# Mutations in an antibody Fv designed against a Chlorophyta ferroxidase

The target was a ferroxidase from Chlorophyta, with the sequence: MESVSEKMEAYVEENDVEGGDVEYSQGVLTVRLGPKGTFVVNKQTPNRQIWLSSPVSGPFRFDFASGRWVYHRDGRDLVRQLEEEVGGLVGAPLRLD

The starting Fv, numbered sequentially along each chain, was: VH: QVQLQQSGAELVKPGASVKLSCKASGYTFTTRSMQWVKQRPGQGLEWIGEIVTRLLSTNYNQKFKGKATLTVDTSSSTAYMQLSSLTSEDSAVYYCANLAQDYGYWGQGTTLTVSS VL: DVVMTQTPLSLPVSLGDQASISCRSSQSSLLAQGLVTYHWYLQKPGQSPKLLIYKLSNRASGVPDRFSGSGSGTDFTLKISRVEAEDLGVYFCSQDDFTTITFGGGTKLEIK

Predicted structure:
């Protein structure tokens, strides 16, 4: 989460995203992309889950499996989904790992 | 093209057990959970539970704990549901399904009739 | 336990009519509104259920635009702007909390 926050902050700054702001506090990462929307990534430590609220794809819950955060019903990876959706909204490649 | 091919109709006596199968093709079996759903004639859908094929962990509807047991054989891409201590209340069509947040694939259903 | 209350149970229509089906989740927490997803399924006679609308308002692949979904809080609605014969069957709403799926009781759309 902290590494994702640092990379996301650098990305938003490097691309001069209008209304862009990245905040990480108490296990909650908030990525504001101005009029393009806001992502919220919330760590749920008691459940060993991360909850995503995406302006693109809506809510998801990811479980920790084999060193990755994965949605159990379709196998999607949290990091890949963030890269695809944020990169798509901004129009520039995003790497988080 | 995802396909979930279920086993054929079953006619069984009260008190017996039955094991229903669901063979998956068209995707990597361990990337999706398998859910099971009951539908009695003229009634709605009841979610029985799911098995997370990668982890072999299960989530059951409390109503079906002790009634249903979900397993998989990953080498044959097949999911199973065993129903025990059968009664006439277990007579229904049973579906396997992949139910995600933006798609849903259903098997054709297996009719189970419990009759003396 | 979550209960999904669907109304009406039976909806007789003439072809070409507008139809509206309602669903309510017993889970009224504001936290639940951002933590669950709602879906609609159609089961045509003799067929397996098929996904119709996902996440309140998104049409599944191949679903005509005469189907629309909306809602807020724990109340949501499926509308059919002009009913066709192929739309007849039983409609089910569902709630998915990423662990448990709960279905509504169903609404049979039929010719009056």
């Amino acid at each position: 989460m902290e590494s994702v926050s640092e990379k996301m902050e650098a990305y938003v700054e490097e691309n001069d995203v209008e209304g862009g702001d990245v905040e990480y506090s108490q296990g909650v990462l908030t990525v504001r992309l101005g009029p393009k929307g806001t992502f919220v990534v919330n760590k749920q430590t008691p459940n060993r889950q991360i909850w995503l609220s995406s302006p693109v794809s809506g809510p998801f819950r990811f479980d920790f499996a084999s060193g990755r955060w994965v949605y159990h019903r379709d196998g999607r990876d949290l990091v890949r989904q963030l890269e695809e959706e944020v990169g798509g909204l901004v129009g520039a490649p995003l790497r988080l790992d | 093209q995802v396909q979930l091919q279920q086993s054929g109709a079953e006619l069984v006596k009260p008190g017996a057990s039955v094991k229903l199968s669901c063979k998956a093709s068209g995707y990597t079996f361990t990337t999706r959970s398998m859910q099971w759903v009951k539908q009695r004639p003229g009634q709605g859908l009841e979610w029985i539970g799911e098995i997370v094929t990668r982890l072999l962990s299960t989530n059951y509807n409390q109503k079906f704990k002790g009634k249903a047991t979900l397993t998989v054989d990953t080498s044959s891409s097949t999911a199973y549901m065993q129903l025990s201590s059968l009664t006439s209340e277990d007579s229904a069509v049973y579906y396997c399904a992949n139910l995600a947040q933006d798609y849903g694939y259903w098997g054709q259903g297996t009719t189970l009739t419990v009759s003396s | 336990d979550v209960v999904m209350t669907q109304t009406p149970l039976s909806l007789p229509v003439s072809l070409g009519d507008q139809a509206s089906i309602s669903c309510r989740s017993s889970q009224s927490s504001l936290l639940a509104q951002g933590l669950v997803t709602y879906h609609w399924y159609l089961q045509k006679p003799g067929q397996s259920p098929k996904l119709l609308i996902y996440k309140l308002s998104n049409r599944a692949s191949g679903v005509p635009d005469r189907f629309s979904g909306s809602g807020s809080g724990t109340d949501f609605t499926l509308k059919i702007s002009r009913v066709e014969a192929e739309d007849l069957g039983v409609y089910f709403c569902s709630q998915d909390d990423f662990t448990t799926i709960t279905f509504g009781g169903g609404t049979k759309l039929e010719i009056k």

All structures and binding effects described here were computed rather than measured.

## Heavy-chain T31->N + light-chain L35->W

The predicted effect of T31->N + L35->W on binding was neutral, so the starting design remained the template. Heavy-chain N31, in CDR-H1, kept the backbone hydrogen bond to target G75, which needs no particular side chain. In CDR-L1, light-chain W35 lay against target W51 and S53, whereas leucine had contacted W51 and made a backbone hydrogen bond with target R61.

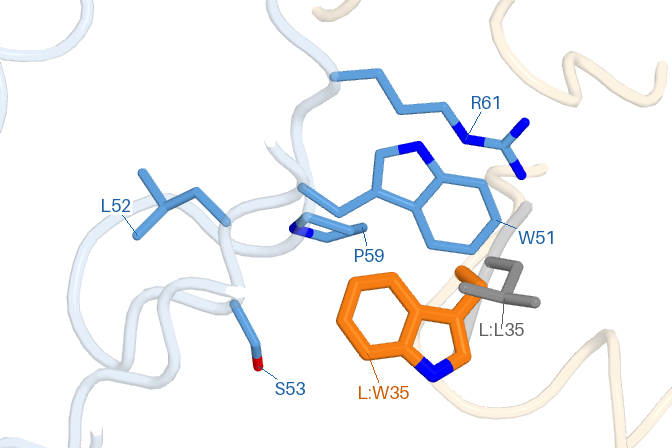
Light-chain L35->W near target W51, S53 and R61, with the old side chain gray, the new one orange and target residues blue. The close-ups each come from a single predicted structure, whose polar contacts are dashed; the text follows the consensus of the predictions, so the two can differ.

## Heavy-chain A100->S + light-chain L35->N

The A100->S + L35->N mutant was predicted to bind better and became the template. In CDR-H3, heavy-chain A100 had only grazed the target, but serine supplied a hydroxyl and hydrogen-bonded to target D74. Light-chain N35 gave up the contact with target W51 while still hydrogen-bonding to target R61. Either polar substitution could have produced the gain.

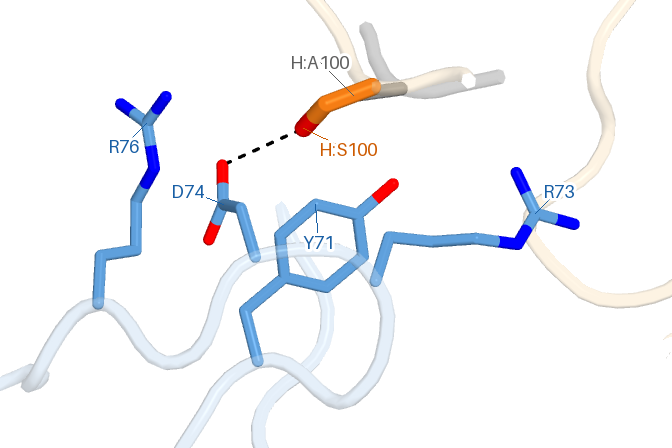
Heavy-chain A100->S with target Y71, R73, D74 and R76.

## Light-chain D96->L

With D96->L, predicted binding went up, and the mutation was carried forward. This CDR-L3 position exchanged a salt bridge with target R73 for nonpolar contact with target P59, while heavy-chain Q101 gained a hydrogen bond to the P59 backbone. Burying a carboxylate costs hydration energy, so leucine may have suited the proline ring well enough to outweigh the lost ion pair.

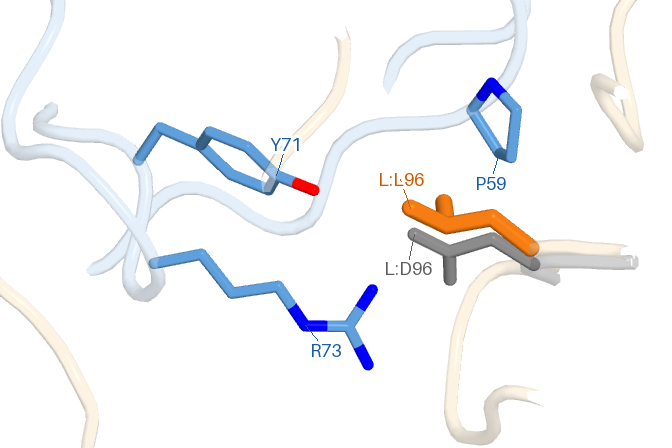
Light-chain D96->L near target P59, Y71 and R73, with the old binder laid onto the new pose.

## Heavy-chain N59->D + heavy-chain Y103->I

Given N59->D + Y103->I, the mutant was expected to surpass the template in binding, and it took over that role. In CDR-H2, the marginal contact of heavy-chain N59 became a salt bridge between D59 and target R61. Heavy-chain I103 rested against target D74, as tyrosine had, and heavy-chain Q101 gained a hydrogen bond to the backbone of target S57. The new charge pair was a plausible cause, although neither mutation was tested alone.

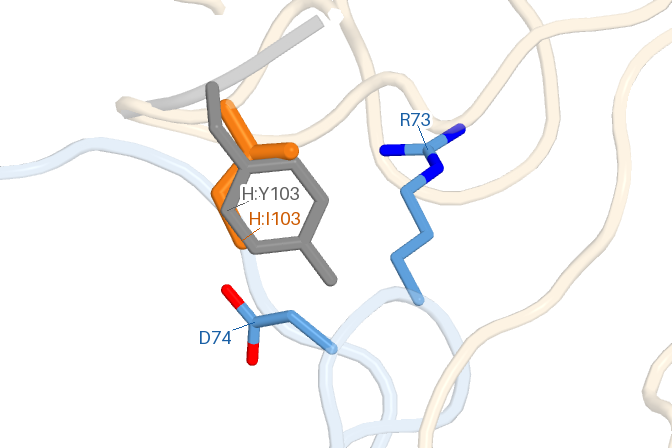
Heavy-chain Y103->I beside target R73 and D74.

## Light-chain L96->Q

The L96->Q mutant was predicted to bind less avidly than the template and was discarded. Leucine had fitted against target P59 and R73, whereas glutamine offered a hydrogen bond to R73 in place of that packing. Heavy-chain Q101 also lost its hold on target S57. As with aspartate, a polar bond to the arginine seemed a poor substitute for nonpolar contact.

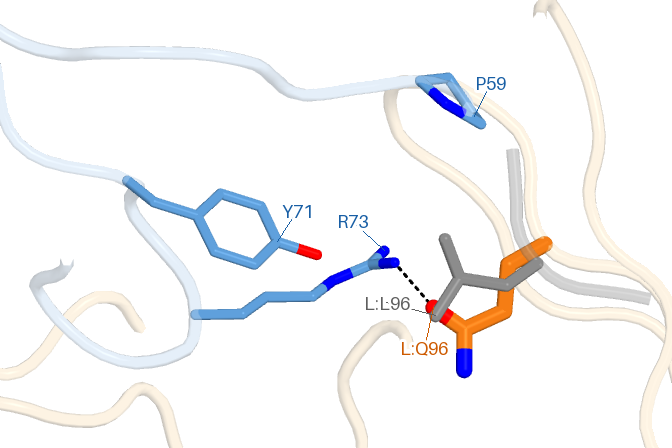
Light-chain L96->Q with target P59, Y71 and R73.

## Light-chain L96->G

The predicted effect of L96->G on binding was strongly negative, and leucine was retained. Lacking a side chain, glycine made no lasting contact with the target, and heavy-chain Q101 lost its interactions with target Y71. Leucine may therefore have both filled space beside target P59 and helped to seat CDR-H3.

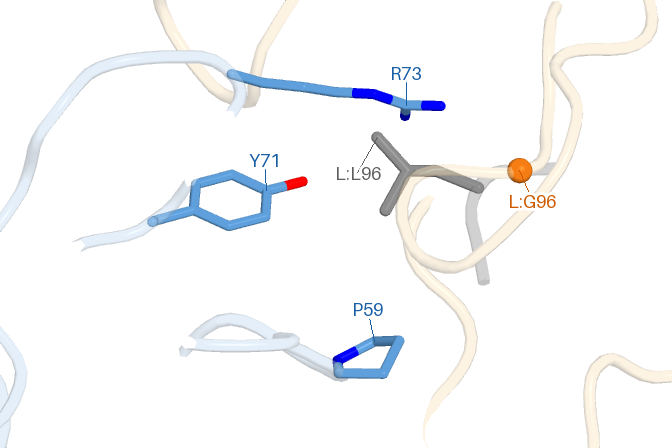
Light-chain L96->G with target P59, Y71 and R73.

## Heavy-chain R32->L

The R32->L mutant was predicted to bind about as well as the template, which stayed in place. In CDR-H1, arginine had only brushed target H72, R73 and D74. Leucine settled against D74, but neighbouring heavy-chain S33 lost its backbone hydrogen bond to H72. The positive charge appeared dispensable despite the nearby acid.

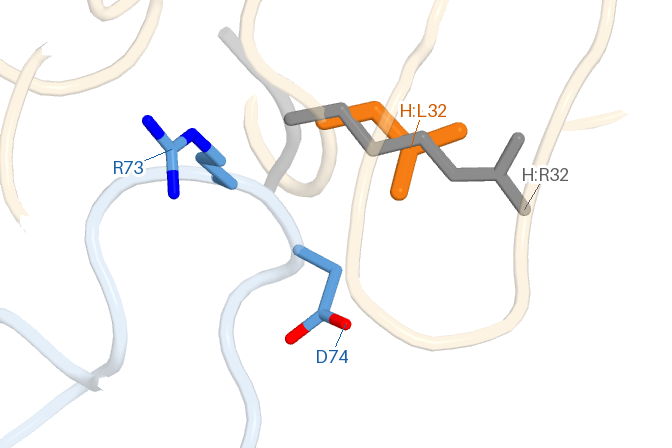
Heavy-chain R32->L beside target R73 and D74.

## Heavy-chain S33->A + light-chain F98->L

With S33->A + F98->L, predicted binding went down, and neither mutation was kept. Heavy-chain A33 preserved the backbone hydrogen bonds to target H72 and R73. In CDR-L3, light-chain L98 still met target W51, P59 and F60, but contacted R61 instead of L52, and light-chain T99 and T100 lost contacts with target W51 and R73, respectively. A broad aromatic ring probably suited this hydrophobic patch better, though the alanine could have contributed to the loss.

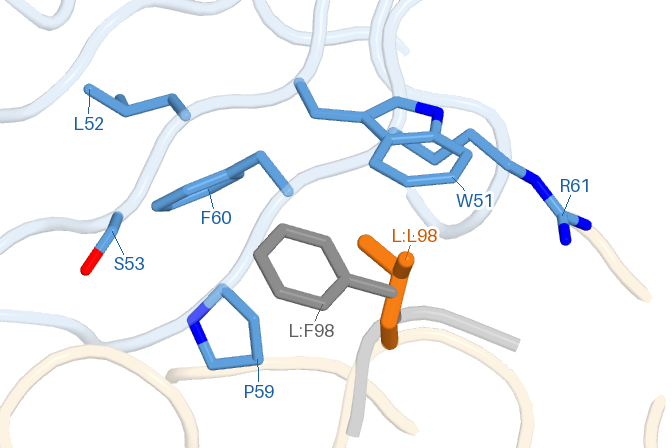
Light-chain F98->L with target W51, L52, P59, F60 and R61.

## Heavy-chain D102->W + light-chain N35->W

Given D102->W + N35->W, the mutant was expected to surpass the template in binding, and both mutations were carried forward. In CDR-H3, heavy-chain D102 had formed a salt bridge with target R76 but sat close to the like charge of target D74. Tryptophan removed that repulsion and spread across target S57, F60, R76 and Q81. Light-chain W35 lost asparagine's hydrogen bond to target S53 and made only glancing contact. The contacts thus pointed to heavy-chain W102 as the likelier source of the gain, without isolating it.

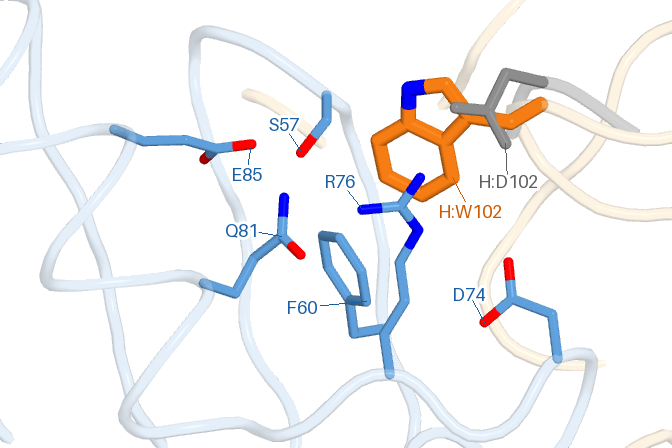
Heavy-chain D102->W with target S57, F60, D74, R76 and Q81.

## Light-chain T37->W + light-chain L96->Y

The T37->W + L96->Y mutant was predicted to bind far less avidly than the template and was rejected. In CDR-L1, W37 pressed against target G58 and P59, which threonine had scarcely reached. Light-chain Y96 hydrogen-bonded to target R73 but lost leucine's packing with P59 and R73. That exchange resembled the one seen with glutamine, although crowding by the added rings was also possible.

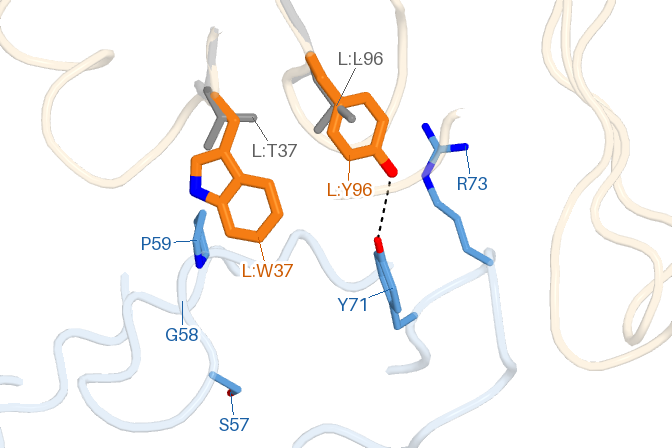
Light-chain L96->Y + T37->W near target G58, P59 and R73, with the old binder laid onto the new pose.

## Heavy-chain T31->R + light-chain L96->T

The predicted effect of T31->R + L96->T on binding was strongly negative, leaving the template unchanged. Heavy-chain R31 maintained the backbone bond to target G75. Light-chain T96, shorter and more polar than leucine, only skimmed target P59 and R73, and heavy-chain Q101 lost its hydrogen bond to target Y71. The resemblance to the glycine mutant implicated light-chain position 96 but did not exclude a cost from the arginine.

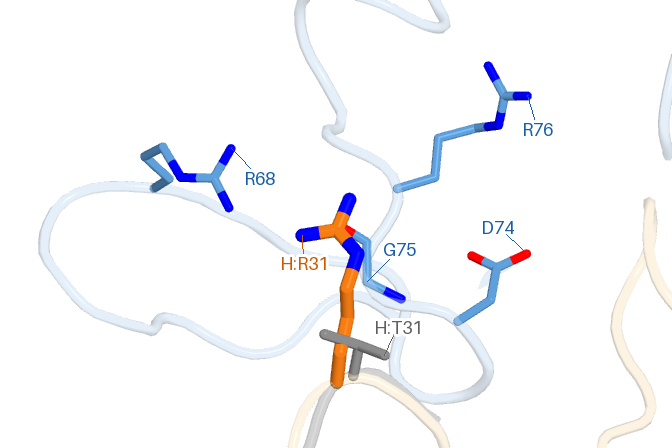
Heavy-chain T31->R near target R68, D74, G75 and R76.

## Heavy-chain L55->I

The L55->I mutant was predicted to bind about the same as the template and was not adopted. Both isomers lay against target D63 from CDR-H2, suggesting that side-chain branching mattered little there.

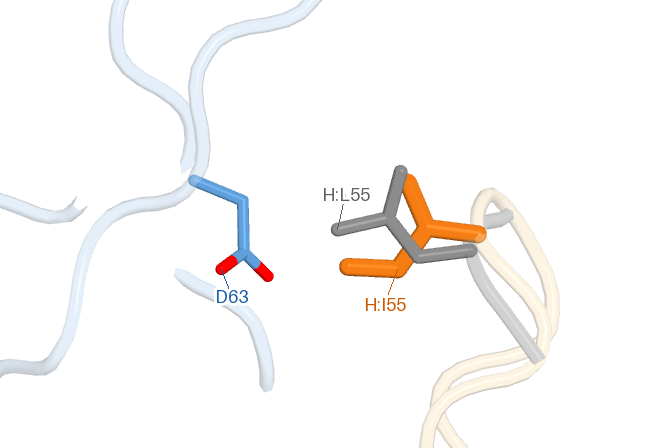
Heavy-chain L55->I beside target D63.

## Light-chain Q33->L + light-chain T100->Q

With Q33->L + T100->Q, predicted binding held steady, and the template was kept. In CDR-L1, leucine was as peripheral to target S53 as glutamine had been. In CDR-L3, Q100 lost threonine's backbone hydrogen bond to target R73 and remained only loosely in contact, which suggested that this bond was not essential.

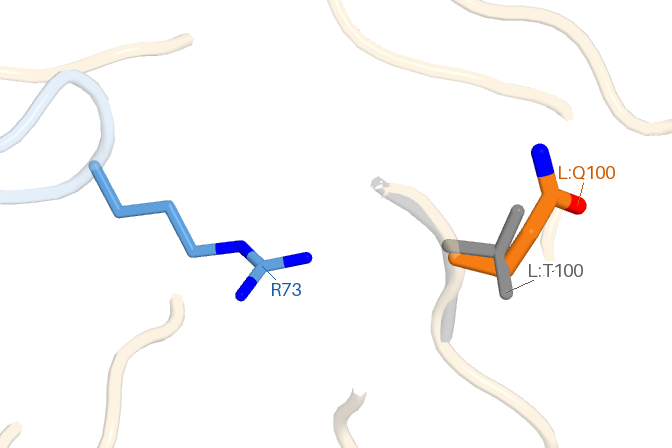
Light-chain T100->Q beside target R73.

## Heavy-chain L55->E

Given L55->E, the mutant was expected to equal the template in binding, and leucine stayed. Glutamate preserved the contact with target D63 while placing a like charge beside it. The contacts did not explain why this was tolerated, though water may have screened the repulsion.

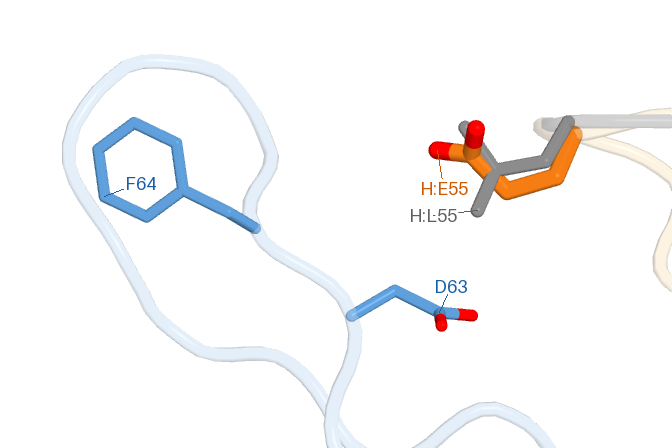
Heavy-chain L55->E near target D63 and F64.

## Heavy-chain T31->R + heavy-chain R32->N

The T31->R + R32->N mutant was predicted to bind less avidly than the template and was set aside. Heavy-chain R31 kept the backbone bond to target G75, and N32 lay against target D74 as arginine had, so the contacts offered no clear explanation. Both mutants carrying R31 had lost ground, but each also carried another mutation.

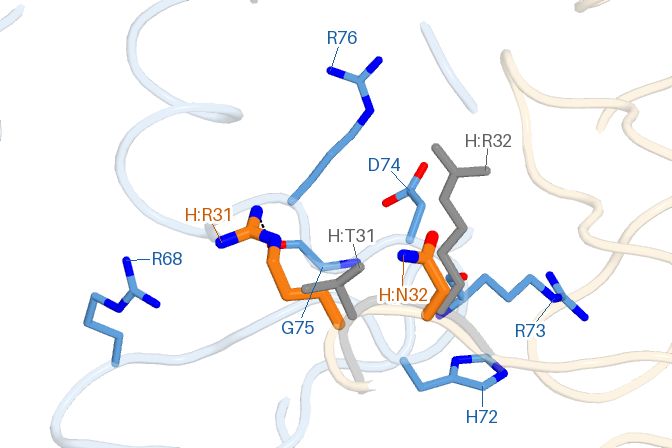
Heavy-chain T31->R + R32->N with target R68, D74, G75 and R76.

## Heavy-chain Q101->D

The predicted effect of Q101->D on binding was strongly negative, and glutamine was retained. From CDR-H3 it had hydrogen-bonded to target Y71 and to the backbone of target S57 and P59. Aspartate, shorter and unable to donate side-chain hydrogen bonds, lost this network. It met target F60 and formed a salt bridge with R76, but approached the negative charge of D74. Heavy-chain W102 also lost its packing with target S57, F60 and R76, so the damage apparently spread along the loop.

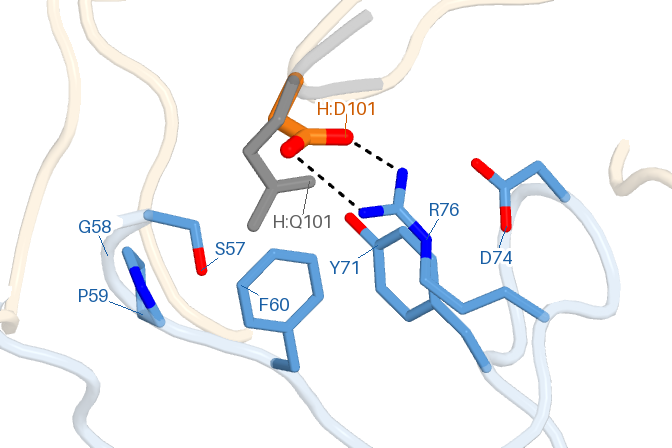
Heavy-chain Q101->D with target S57, P59, F60, Y71, D74 and R76.

## Light-chain I101->L

The I101->L mutant was predicted to bind about as well as the template, which was left as it stood. This CDR-L3 isoleucine had only grazed target R73, and leucine made no persistent contact, so there was probably little to lose.

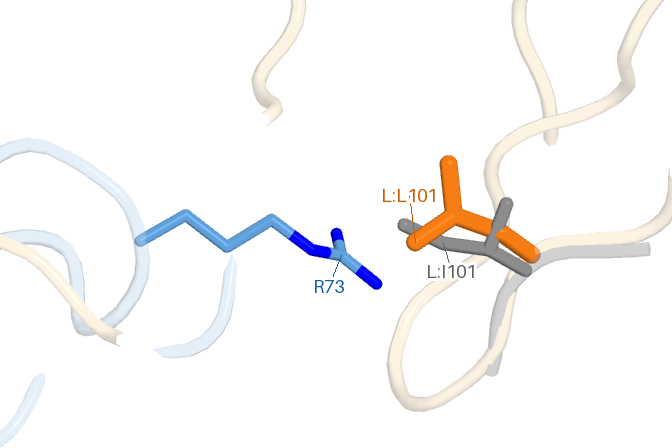
Light-chain I101->L near target R73.

## Heavy-chain R54->M

With R54->M, predicted binding stayed level, and the mutation was not carried forward. Arginine and methionine both reached from CDR-H2 to target A65, suggesting that a long, flexible side chain served with or without a charge.

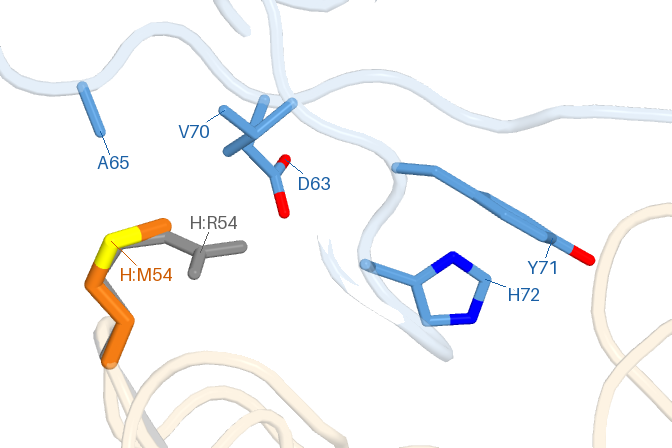
Heavy-chain R54->M near target D63, A65, V70 and H72.

## The resulting design and the target's preferences

The best design combined heavy-chain N59->D + A100->S + D102->W + Y103->I with light-chain L35->W + D96->L. It was predicted to bind far better than the starting Fv, through a confidently modelled interface.

Its sequence was: VH: QVQLQQSGAELVKPGASVKLSCKASGYTFTTRSMQWVKQRPGQGLEWIGEIVTRLLSTDYNQKFKGKATLTVDTSSSTAYMQLSSLTSEDSAVYYCANLSQWIGYWGQGTTLTVSS VL: DVVMTQTPLSLPVSLGDQASISCRSSQSSLLAQGWVTYHWYLQKPGQSPKLLIYKLSNRASGVPDRFSGSGSGTDFTLKISRVEAEDLGVYFCSQLDFTTITFGGGTKLEIK

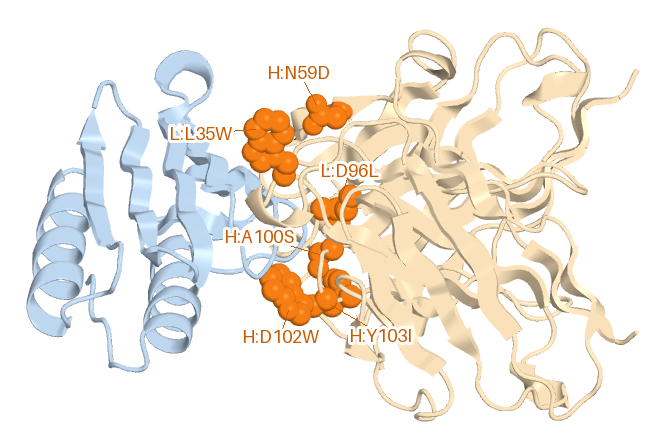
The whole complex, with the target pale blue, the binder pale orange and side chains that differ from the start as orange spheres.

The predictions favored an interface carried by CDR-H3 and CDR-L3. The clearest preferences, each supported by single mutations, were for a nonpolar leucine at light-chain position 96, against target P59 and R73, and for glutamine at heavy-chain position 101, hydrogen-bonding to target Y71 and the backbone of target S57 and P59.

Paired mutations gave less certain support to aromatic side chains at light-chain position 98, over target W51, L52, P59 and F60, and at heavy-chain position 102, across target S57, F60, R76 and Q81. They likewise favored a small hydroxyl at heavy-chain position 100 for target D74 and an acid at heavy-chain position 59 for target R61. CDR-H1 held target H72, R73 and G75 through its backbone, while heavy-chain positions 54 and 55 and light-chain position 101 tolerated the substitutions tried.

The predictions disfavored polar or very small residues at light-chain position 96, acids in CDR-H3 close to target D74 and, tentatively, arginine at heavy-chain position 31. Salt bridges to target R73 or R76 did not appear worth the sacrifice of close packing or of the glutamine's hydrogen bonds.